Changing a nanobody against a chemoreceptor zinc-binding domain

The starting design was a nanobody of 113 residues, set against a mostly helical surface of a chemoreceptor zinc-binding domain-containing protein from Betaproteobacteria. Every structure and outcome here is a computational prediction, and none comes from an assay.

Target sequence: MIGSLSEKATSAAEDGRRAQGSMDELSDIARQLAGTMQDASVRSFAELAKLDHLIFKLDVYQAVSGHSGRTAADFSSHHECRLGKWYFEGDGKRFANLPAYRNLDAPHALVHAAGKRALESCGAGRLDDALSGIQDMEQASVRVLSELQAISDSSVQSRR

Starting nanobody: QVQLQESGGGLVQAGGSLRLSCAASGNTSGIYIIGWYRQAPGKEREFVAAISRSGITYYADSVKGRFTISRDNAKNTVYLQMNSLKPEDTAVYYCASENFEYWGQGTQVTVSS

Predicted structure:
């Protein structure tokens, strides 16, 4: 009976060590999975923000050309769009120490302001000013796309 | 092929004013947006204000109502009028093109209490 109790105690200790090792392994896998999912989330959001950006520009072009009837008042500010909410109110803040994140705000604001100015100018019959607003919008847009890509790339590199 | 030169920095008491200039020389035909940035010792460079060629302006929240950015296209010069200066505004101020391809050398602004 004493030897049987000793064997049961040894087996229980081995089971405890195996359970702890399995829990450690699961914890490592969970941390790795969370990191992978975060990277994919940042990449997916960057692509979605780029697409939103393209849609915004197309909506401006349709309004300027008279195809939609929308005016400057129908377009959101850079705080109210999906990228703006992510940047000012959401998960974007965790990138606040990246140069690309800090460099994103000004060109993003200028895309929205220039698009709305193009619509205001067009509605007032000032077509040369409307074209200038479109040119400003397009120049700022190139920068927004570049900074979004840099944020996405930095997120992946920081995990390595 | 483009050079940006800041000027107008200096020492000023809190509540005072300064006007910074950013003179652009060279082939500036491709520069549409010029911004002001600042960097205090031991801190990251931060955005202050920007202006497009057509005159659209944008400001950081920390300077709205106190700073005014403007430009004179005939002189290829962008100005930053800084009013109601605070010790927290102490930094080296830089102007830069929208893609950060061109930067000035910086001008020191020091605001004493």
């Amino acid at each position: 009976m004493i030897g049987s109790l000793s064997e049961k105690a040894t087996s229980a200790a081995e089971d405890g060590r195996r359970a702890q090792g399995s829990m450690d392994e699961l914890s490592d896998i969970a941390r790795q999975l969370a990191g992978t999912m975060q990277d994919a989330s940042v990449r997916s959001f960057a692509e979605l923000a780029k697409l939103d950006h393209l849609i915004f520009k197309l909506d401006v072009y349709q309004a300027v050309s008279g195809h939609s009837g929308r005016t400057a008042a129908d377009f959101s500010s850079h705080h109210e769009c999906r990228l703006g909410k992510w940047y000012f109110e959401g998960d974007g803040k965790r990138f606040a120490n990246l140069p690309a994140y800090r460099n994103l705000d000004a060109p993003h604001a200028l895309v929205h302001a220039a698009g709305k100015r193009a619509l205001e100018s067009c509605g007032a019959g000032r077509l040369d000013d409307a074209l200038s607003g479109i040119q400003d919008m397009e120049q700022a847009s190139v920068r927004v796309l570049s900074e979004l890509q840099a944020i996405s790339d930095s997120s992946v590199q920081s995990r390595r | 092929q483009v050079q940006l030169q800041e000027s107008g920095g200096g020492l000023v008491q809190a509540g005072g004013s300064l006007r910074l200039s950013c003179a652009a020389s060279g082939n500036t035909s491709g520069i549409y947006i010029i911004g002001w940035y600042r960097q205090a010792p031991g801190k990251e460079r931060e955005f202050v204000a920007a202006i497009s060629r057509s005159g659209i302006t944008y400001y950081a929240d920390s300077v709205k109502g106190r700073f005014t950015i403007s430009r004179d296209n005939a002189k290829n010069t962008v100005y930053l009028q800084m009013n109601s200066l605070k010790p927290e505004d102490t930094a080296v101020y830089y102007c830069a093109s929208e893609n950060f391809e061109y930067w000035g050398q910086g001008t020191q602004v020091t605001v004493s209490s």

Residues are numbered sequentially along each chain, without an antibody numbering scheme. The nanobody's CDR2 loop laid I56 and Y58 along a target helix running through A106, L110 and R117, while S52 and S54 hydrogen-bonded to the target's D136. CDR1 reached the target's L110, Q139 and A140, and CDR3 met N103 and R143. From the framework, F47 rested on the target's A106 and E44 formed a salt bridge with R102.

Each variant was compared with the reference, meaning the best design up to that point. Every change was made in the nanobody.

The first change was I31->S in CDR1, where the isoleucine had no lasting contact with the target. It was predicted to strengthen binding greatly, and the variant became the reference. The serine only grazed the target's Q139, which now lay against the nanobody's I33 instead of Y32. These small shifts do not explain so large a gain, though isoleucine may have suited this part of the loop poorly.

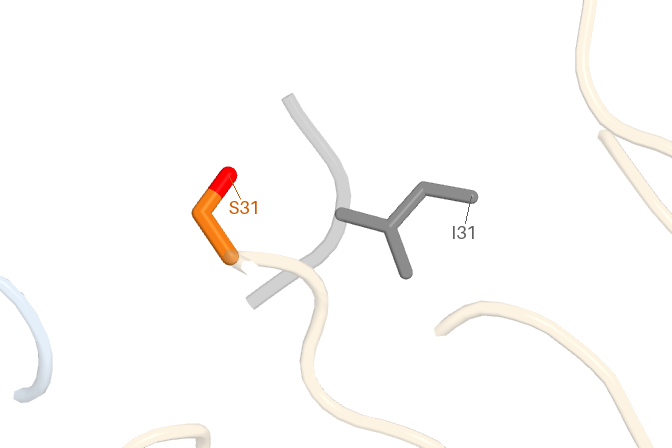
I31->S with the old binder laid onto the new pose and no target residue near enough to draw; close-ups show old side chains in gray, new ones in orange and target residues in blue. Only one of the repeated predictions is pictured each time, with dashes for its possible hydrogen bonds; the description keeps to bonds found in a majority of the models.

Next door but one, I33->Y replaced a side chain that touched the target's L110, Q139 and A140. This variant was less likely to bind, by the model, and was dropped. The tyrosine kept only L110, suggesting that in these surroundings the ring fitted less well than the isoleucine.

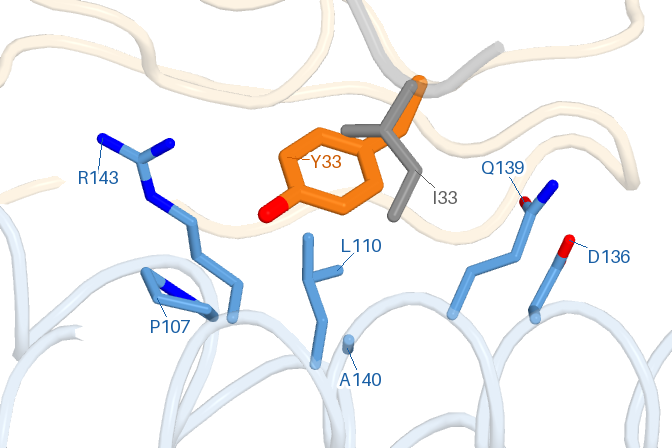
I33->Y beside the target's L110, Q139 and A140.

A50->V enlarged a CDR2 residue that had made no consistent contact. Binding was predicted to strengthen, and the change was kept. The valine reached the target's L110, so its extra methyl groups probably filled a gap beside that hydrophobic side chain.

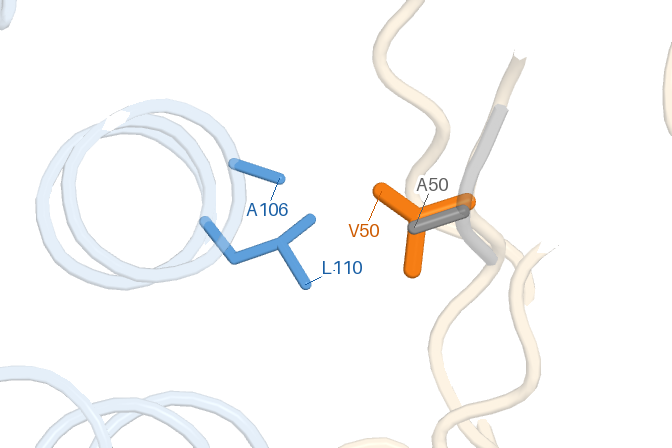
A50->V with the target's A106 and L110.

In CDR3, F100->L removed a ring that lay against the target's N103 and R143. Predicted binding was essentially unchanged, and the reference kept its phenylalanine. Leucine only brushed those residues, which suggests that close contact with them contributed little.

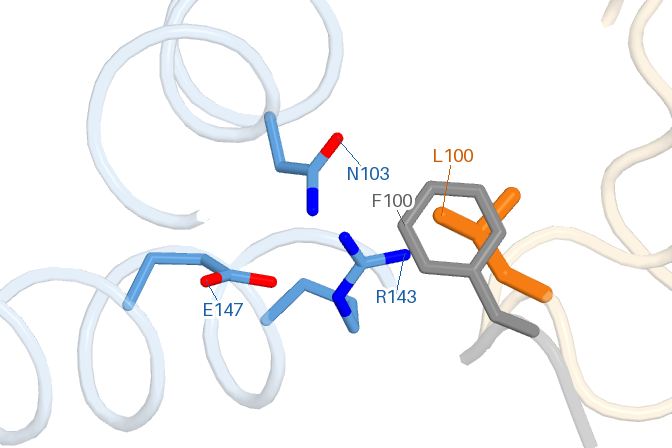
F100->L near the target's N103, R143 and E147.

S31->Y put a large ring where the serine had skimmed the target's Q139. By the model, the variant was about as likely to bind as the reference, so serine stayed. The tyrosine found no stable partner, although the nanobody's E98 gained a hydrogen bond to Q139. With both small and large residues tolerated, the earlier gain seems to have come from removing isoleucine.

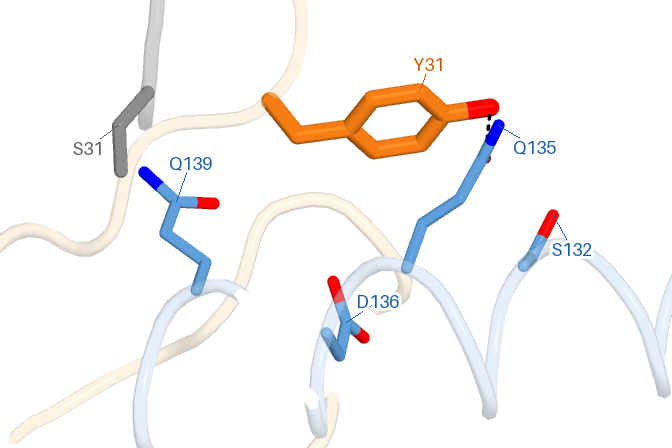
S31->Y with the target's S132, Q135, D136 and Q139.

One variant combined I56->D, Y58->I and F100->H. I56 had covered the target's L110, A113, A114 and R117. Y58 had lain over A106 and A109 and hydrogen-bonded to H78 and D105, while F100 touched N103 and R143. Together the changes were predicted to weaken binding, and none was kept. D56 formed a salt bridge with R117 but left L110 and A114, I58 lost the tyrosine's hydrogen bonds, and H100 hydrogen-bonded to R143. The new polar contacts apparently did not repay the losses, though no single change can be blamed.

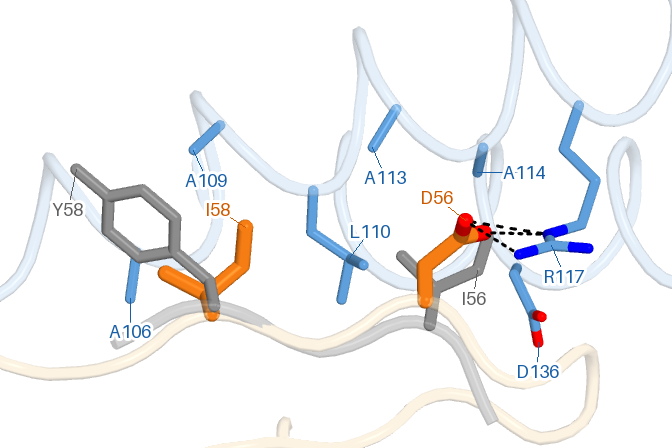
Y58->I and I56->D along the target's A106, A109, L110, A113, A114 and R117.

I33->Y returned, now alongside I34->S and E98->S. In the reference, I33 touched the target's L110 and Q139, I34 had no regular partner, and E98 held R143 through a salt bridge and a backbone hydrogen bond. The variant was more likely to bind, by the model, and all three changes were carried forward. Y33 lay against L110 and A140, while neither serine engaged the target. Elsewhere, the nanobody's Y32 gained Q135, V50 gained A106, and R45 made a backbone hydrogen bond to R102. The serines or the previously added V50 may have let the tyrosine settle differently, but their effects cannot be separated.

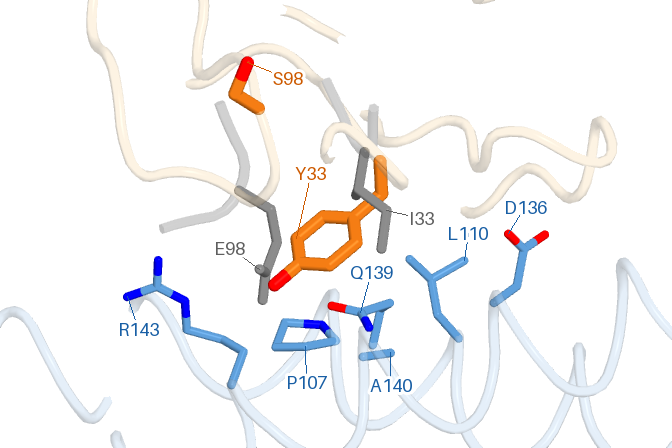
I33->Y and E98->S with the target's L110, Q139, A140 and R143.

S52->G, S54->L and F100->I were then made together. Both serines had hydrogen-bonded to the target's D136, S54 also touched S132, and F100 by now rested on A106. The combination was predicted to weaken binding sharply and was discarded. The model could not place this nanobody reliably, so there were no new contacts to read. Removing both hydroxyls from beside the aspartate is a plausible cause, though the change at 100 may have contributed.

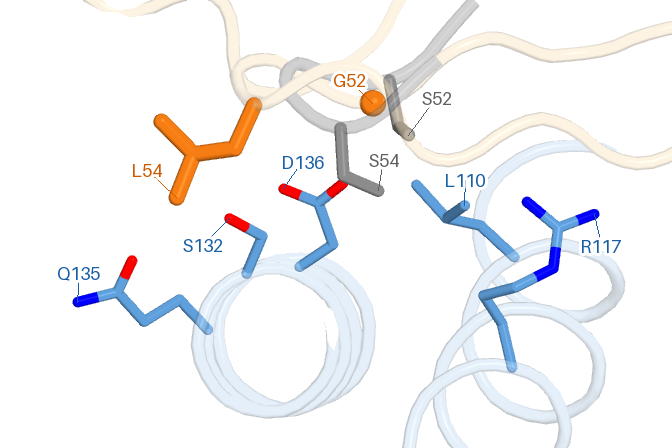
S54->L and S52->G near the target's R117, S132 and D136.

Y33->W enlarged the ring that sat against the target's L110 and A140. Predicted binding weakened, and tyrosine was retained. Tryptophan kept L110 and reached P107 and R143 but lost A140, while the nanobody's F100 came off A106. The larger ring probably could not occupy the same space without disturbing its neighbours.

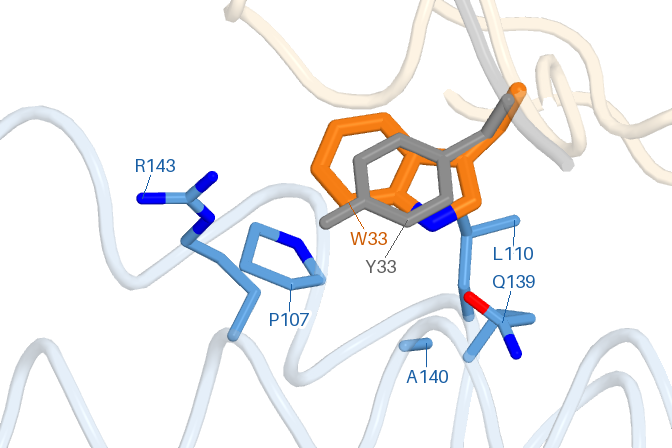
Y33->W among the target's P107, L110, A140 and R143.

Y32->I altered the CDR1 residue lying across the target's Q135 and Q139. By the model, this variant was far less likely to bind, and it was set aside. Isoleucine held only Q139, the nanobody's S54 lost S132, and F100 moved from A106 to N103 and R143. A flat ring may span the glutamines in a way that a short, branched side chain cannot.

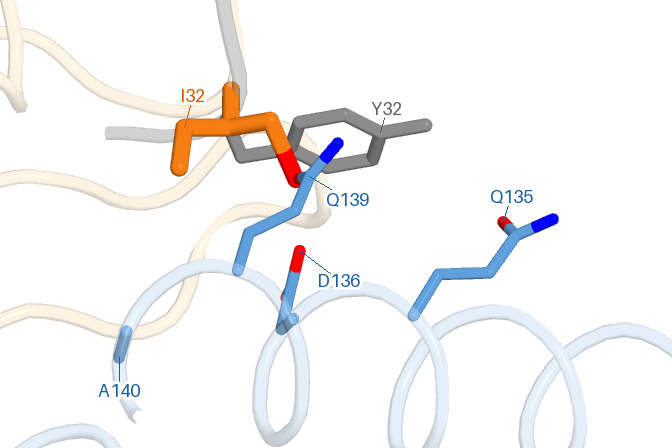
Y32->I with the target's Q135, D136 and Q139.

The same Y32->I was also combined with S54->G and I56->K. This replaced the ring over the target's Q135 and Q139, a serine bonded to D136, and the isoleucine covering L110, A113, A114 and R117. A large weakening of binding was predicted, leaving the reference in place. The pose shifted, I32 hardly reached Q139, G54 lost its contacts, and the salt bridge from the nanobody's E44 to R102 disappeared. K56 paired with the target's D129 but sat near the like-charged R117. Since Y32->I was very costly alone, the share of the other changes is unclear.

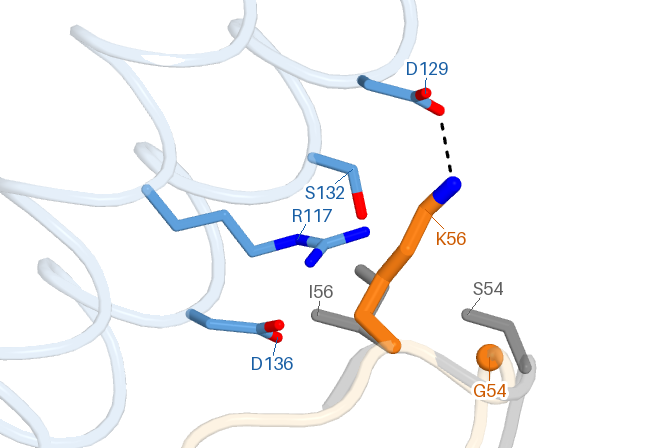
I56->K and S54->G near the target's R117, D129, S132 and D136, with the old binder laid onto the new pose.

Y58->R exchanged the tyrosine that covered the target's A106 and A109 and hydrogen-bonded to H78 and D105. The variant was much less likely to bind, by the model, and was not kept. Arginine retained only A109 and made no salt bridge with D105. This site seems to need a rigid ring that covers the alanines while holding a hydroxyl toward the polar residues.

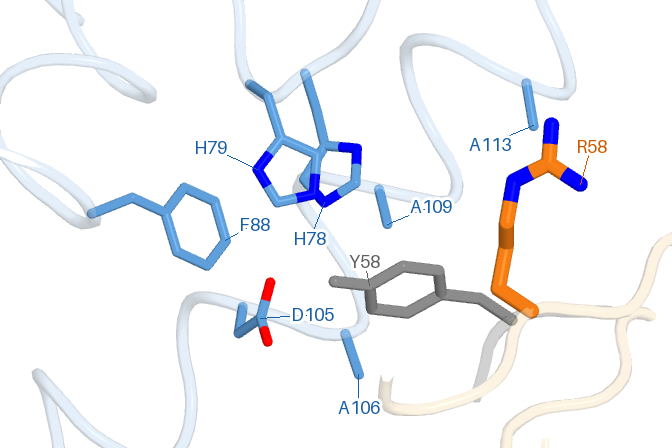
Y58->R with the target's H78, D105, A106 and A109.

Y32->E placed an acid where the ring had met the target's Q135 and Q139. It was predicted to weaken binding, so tyrosine remained. Like isoleucine, glutamate kept Q139 and lost Q135, and the nanobody's S54 again left S132. A new hydrogen bond from the nanobody's N99 to Q139 apparently did not make up for the missing ring.

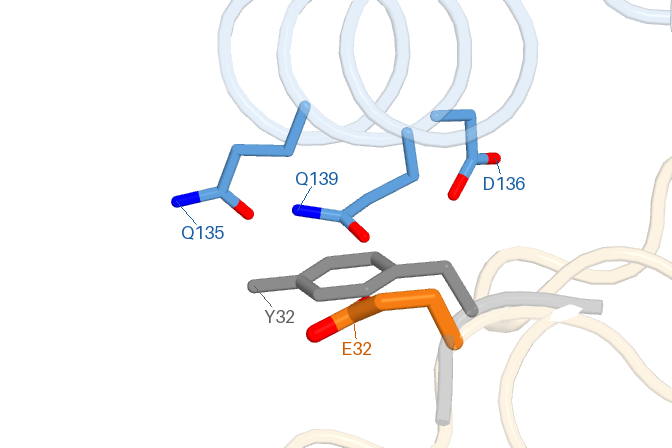
Y32->E beside the target's Q135, D136 and Q139.

Another variant carried Y33->I, S34->M and N99->G. Y33 had touched the target's L110 and A140, S34 had no persistent contact, and N99 made a backbone hydrogen bond to R143. The model rated it less likely to bind, and the changes were dropped. I33 reached L110, Q139 and A140, M34 stayed clear of the target, and G99 only grazed R143. The nanobody's Y32, R45 and F100 lost Q135, R102 and A106 respectively, hinting at a wider loosening that cannot be assigned to one change.

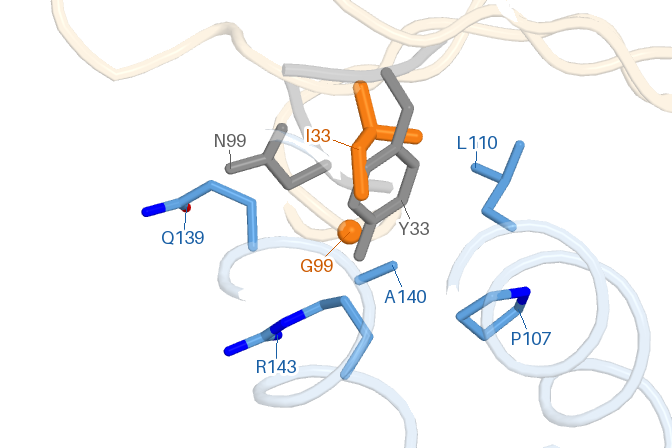
Y33->I and N99->G with the target's L110, Q139, A140 and R143.

Y32->H offered a smaller ring in place of the one against the target's Q135 and Q139. Predicted binding stayed about level, and the reference was unchanged. Histidine kept both glutamines and added a hydrogen bond to D136. Set beside isoleucine and glutamate, this suggests that a flat aromatic shape mattered more here than tyrosine's hydroxyl.

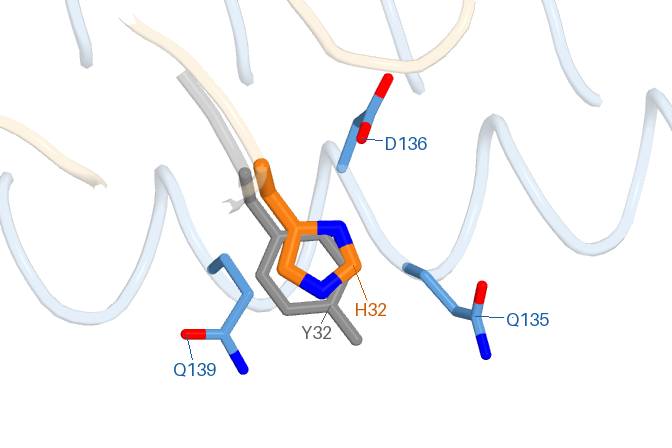
Y32->H near the target's Q135, D136 and Q139.

R53->F, Y58->F and N99->E came as a set. R53 had lightly touched the target's D136, Y58 had lain over A106 and A109 while bonding to H78 and D105, and N99 had its backbone hydrogen bond to R143. Binding was predicted to weaken greatly, and the set was rejected. No dependable pose emerged. Phenylalanine lacks the hydroxyl for the bonds to H78 and D105, which may have mattered, but that change was not tested alone.

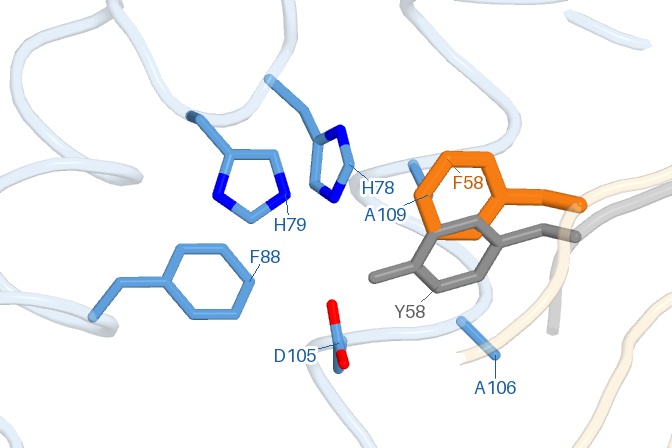
Y58->F with the target's H78, D105, A106 and A109.

R53->Y was paired with S54->K and F100->D. The old residues had respectively brushed the target's D136, engaged D136 and S132, and rested on A106. This variant was far less likely to bind, by the model, and was discarded. Its position on the target was too uncertain to interpret. A long lysine may be a poor substitute for serine's short-range hydrogen bonding, and aspartate a poor partner for alanine, but the cause remains open.

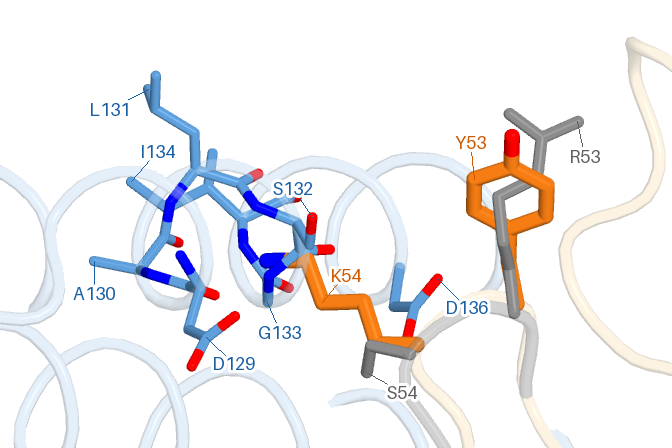
S54->K and R53->Y near the target's D129, S132 and D136, with the variant laid onto the earlier design's pose.

Y33->L put an aliphatic side chain where the ring met the target's L110 and A140. The change was predicted to weaken binding and was not adopted. Leucine made only glancing contact with both, and the nanobody's R45, S54 and F100 lost R102, S132 and A106 respectively, although S54 gained a hydrogen bond to R117. In this background, leucine seemed to underfill a space that tryptophan overfilled.

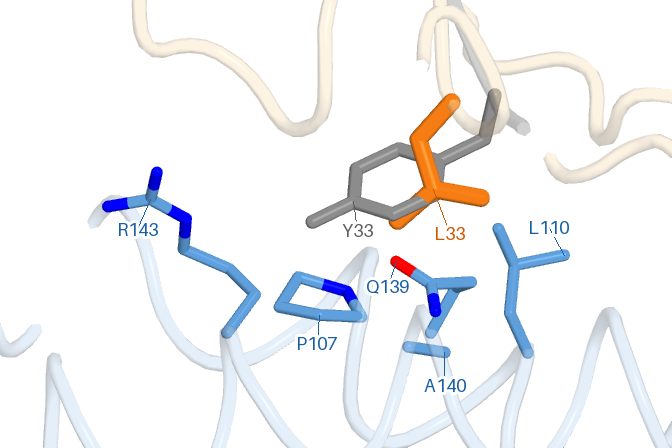
Y33->L with the target's L110, Q139 and A140.

The best design overall therefore carried I31->S, I33->Y, I34->S, A50->V and E98->S. By the model, it was far more likely to bind than the starting nanobody, and its interface was predicted with confidence.

Final nanobody: QVQLQESGGGLVQAGGSLRLSCAASGNTSGSYYSGWYRQAPGKEREFVAVISRSGITYYADSVKGRFTISRDNAKNTVYLQMNSLKPEDTAVYYCASSNFEYWGQGTQVTVSS

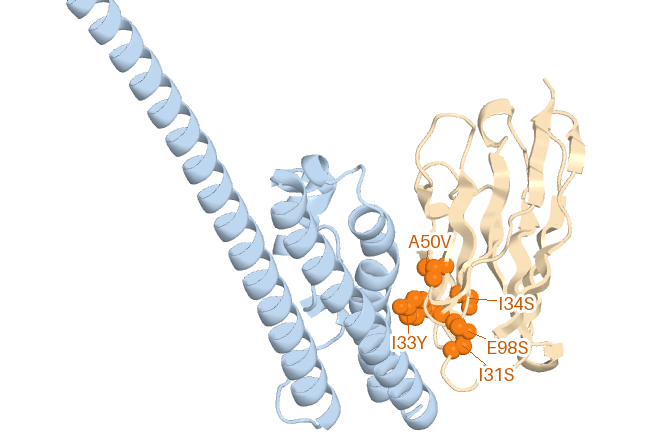
The final complex, with the target in pale blue, the nanobody in pale orange and the side chains that differ from the start as orange spheres.

For this target, the predictions favor hydrophobic cover over A106, A109, L110, A113 and A114, with well-placed polar groups around the edge. In the nanobody, that means valine at 50, isoleucine at 56 and tyrosine at 58, whose hydroxyl can reach the target's H78 and D105. Position 32 favors an aromatic ring, tyrosine or histidine, across the target's Q135 and Q139. Position 33 favors tyrosine against L110 and A140, but that preference appeared only with V50, S34 and S98 present.

The predictions also favor keeping serines at 52 and 54 beside the target's D136, although the evidence for these and for I56 comes only from combined changes. The framework's E44, R45 and F47 completed the modelled interface at the target's R102 and A106, and were never varied. There appears to be some freedom at 31, which accepted serine or tyrosine, and at 100, which accepted leucine in an earlier background.

The predictions argue against isoleucine at 31, losing the ring at 32, tryptophan or leucine at 33, and arginine at 58. They also give little reason to chase salt bridges. Variants that gained one at position 56 were predicted to bind less well, while the best design gave up the one between its residue 98 and the target's R143.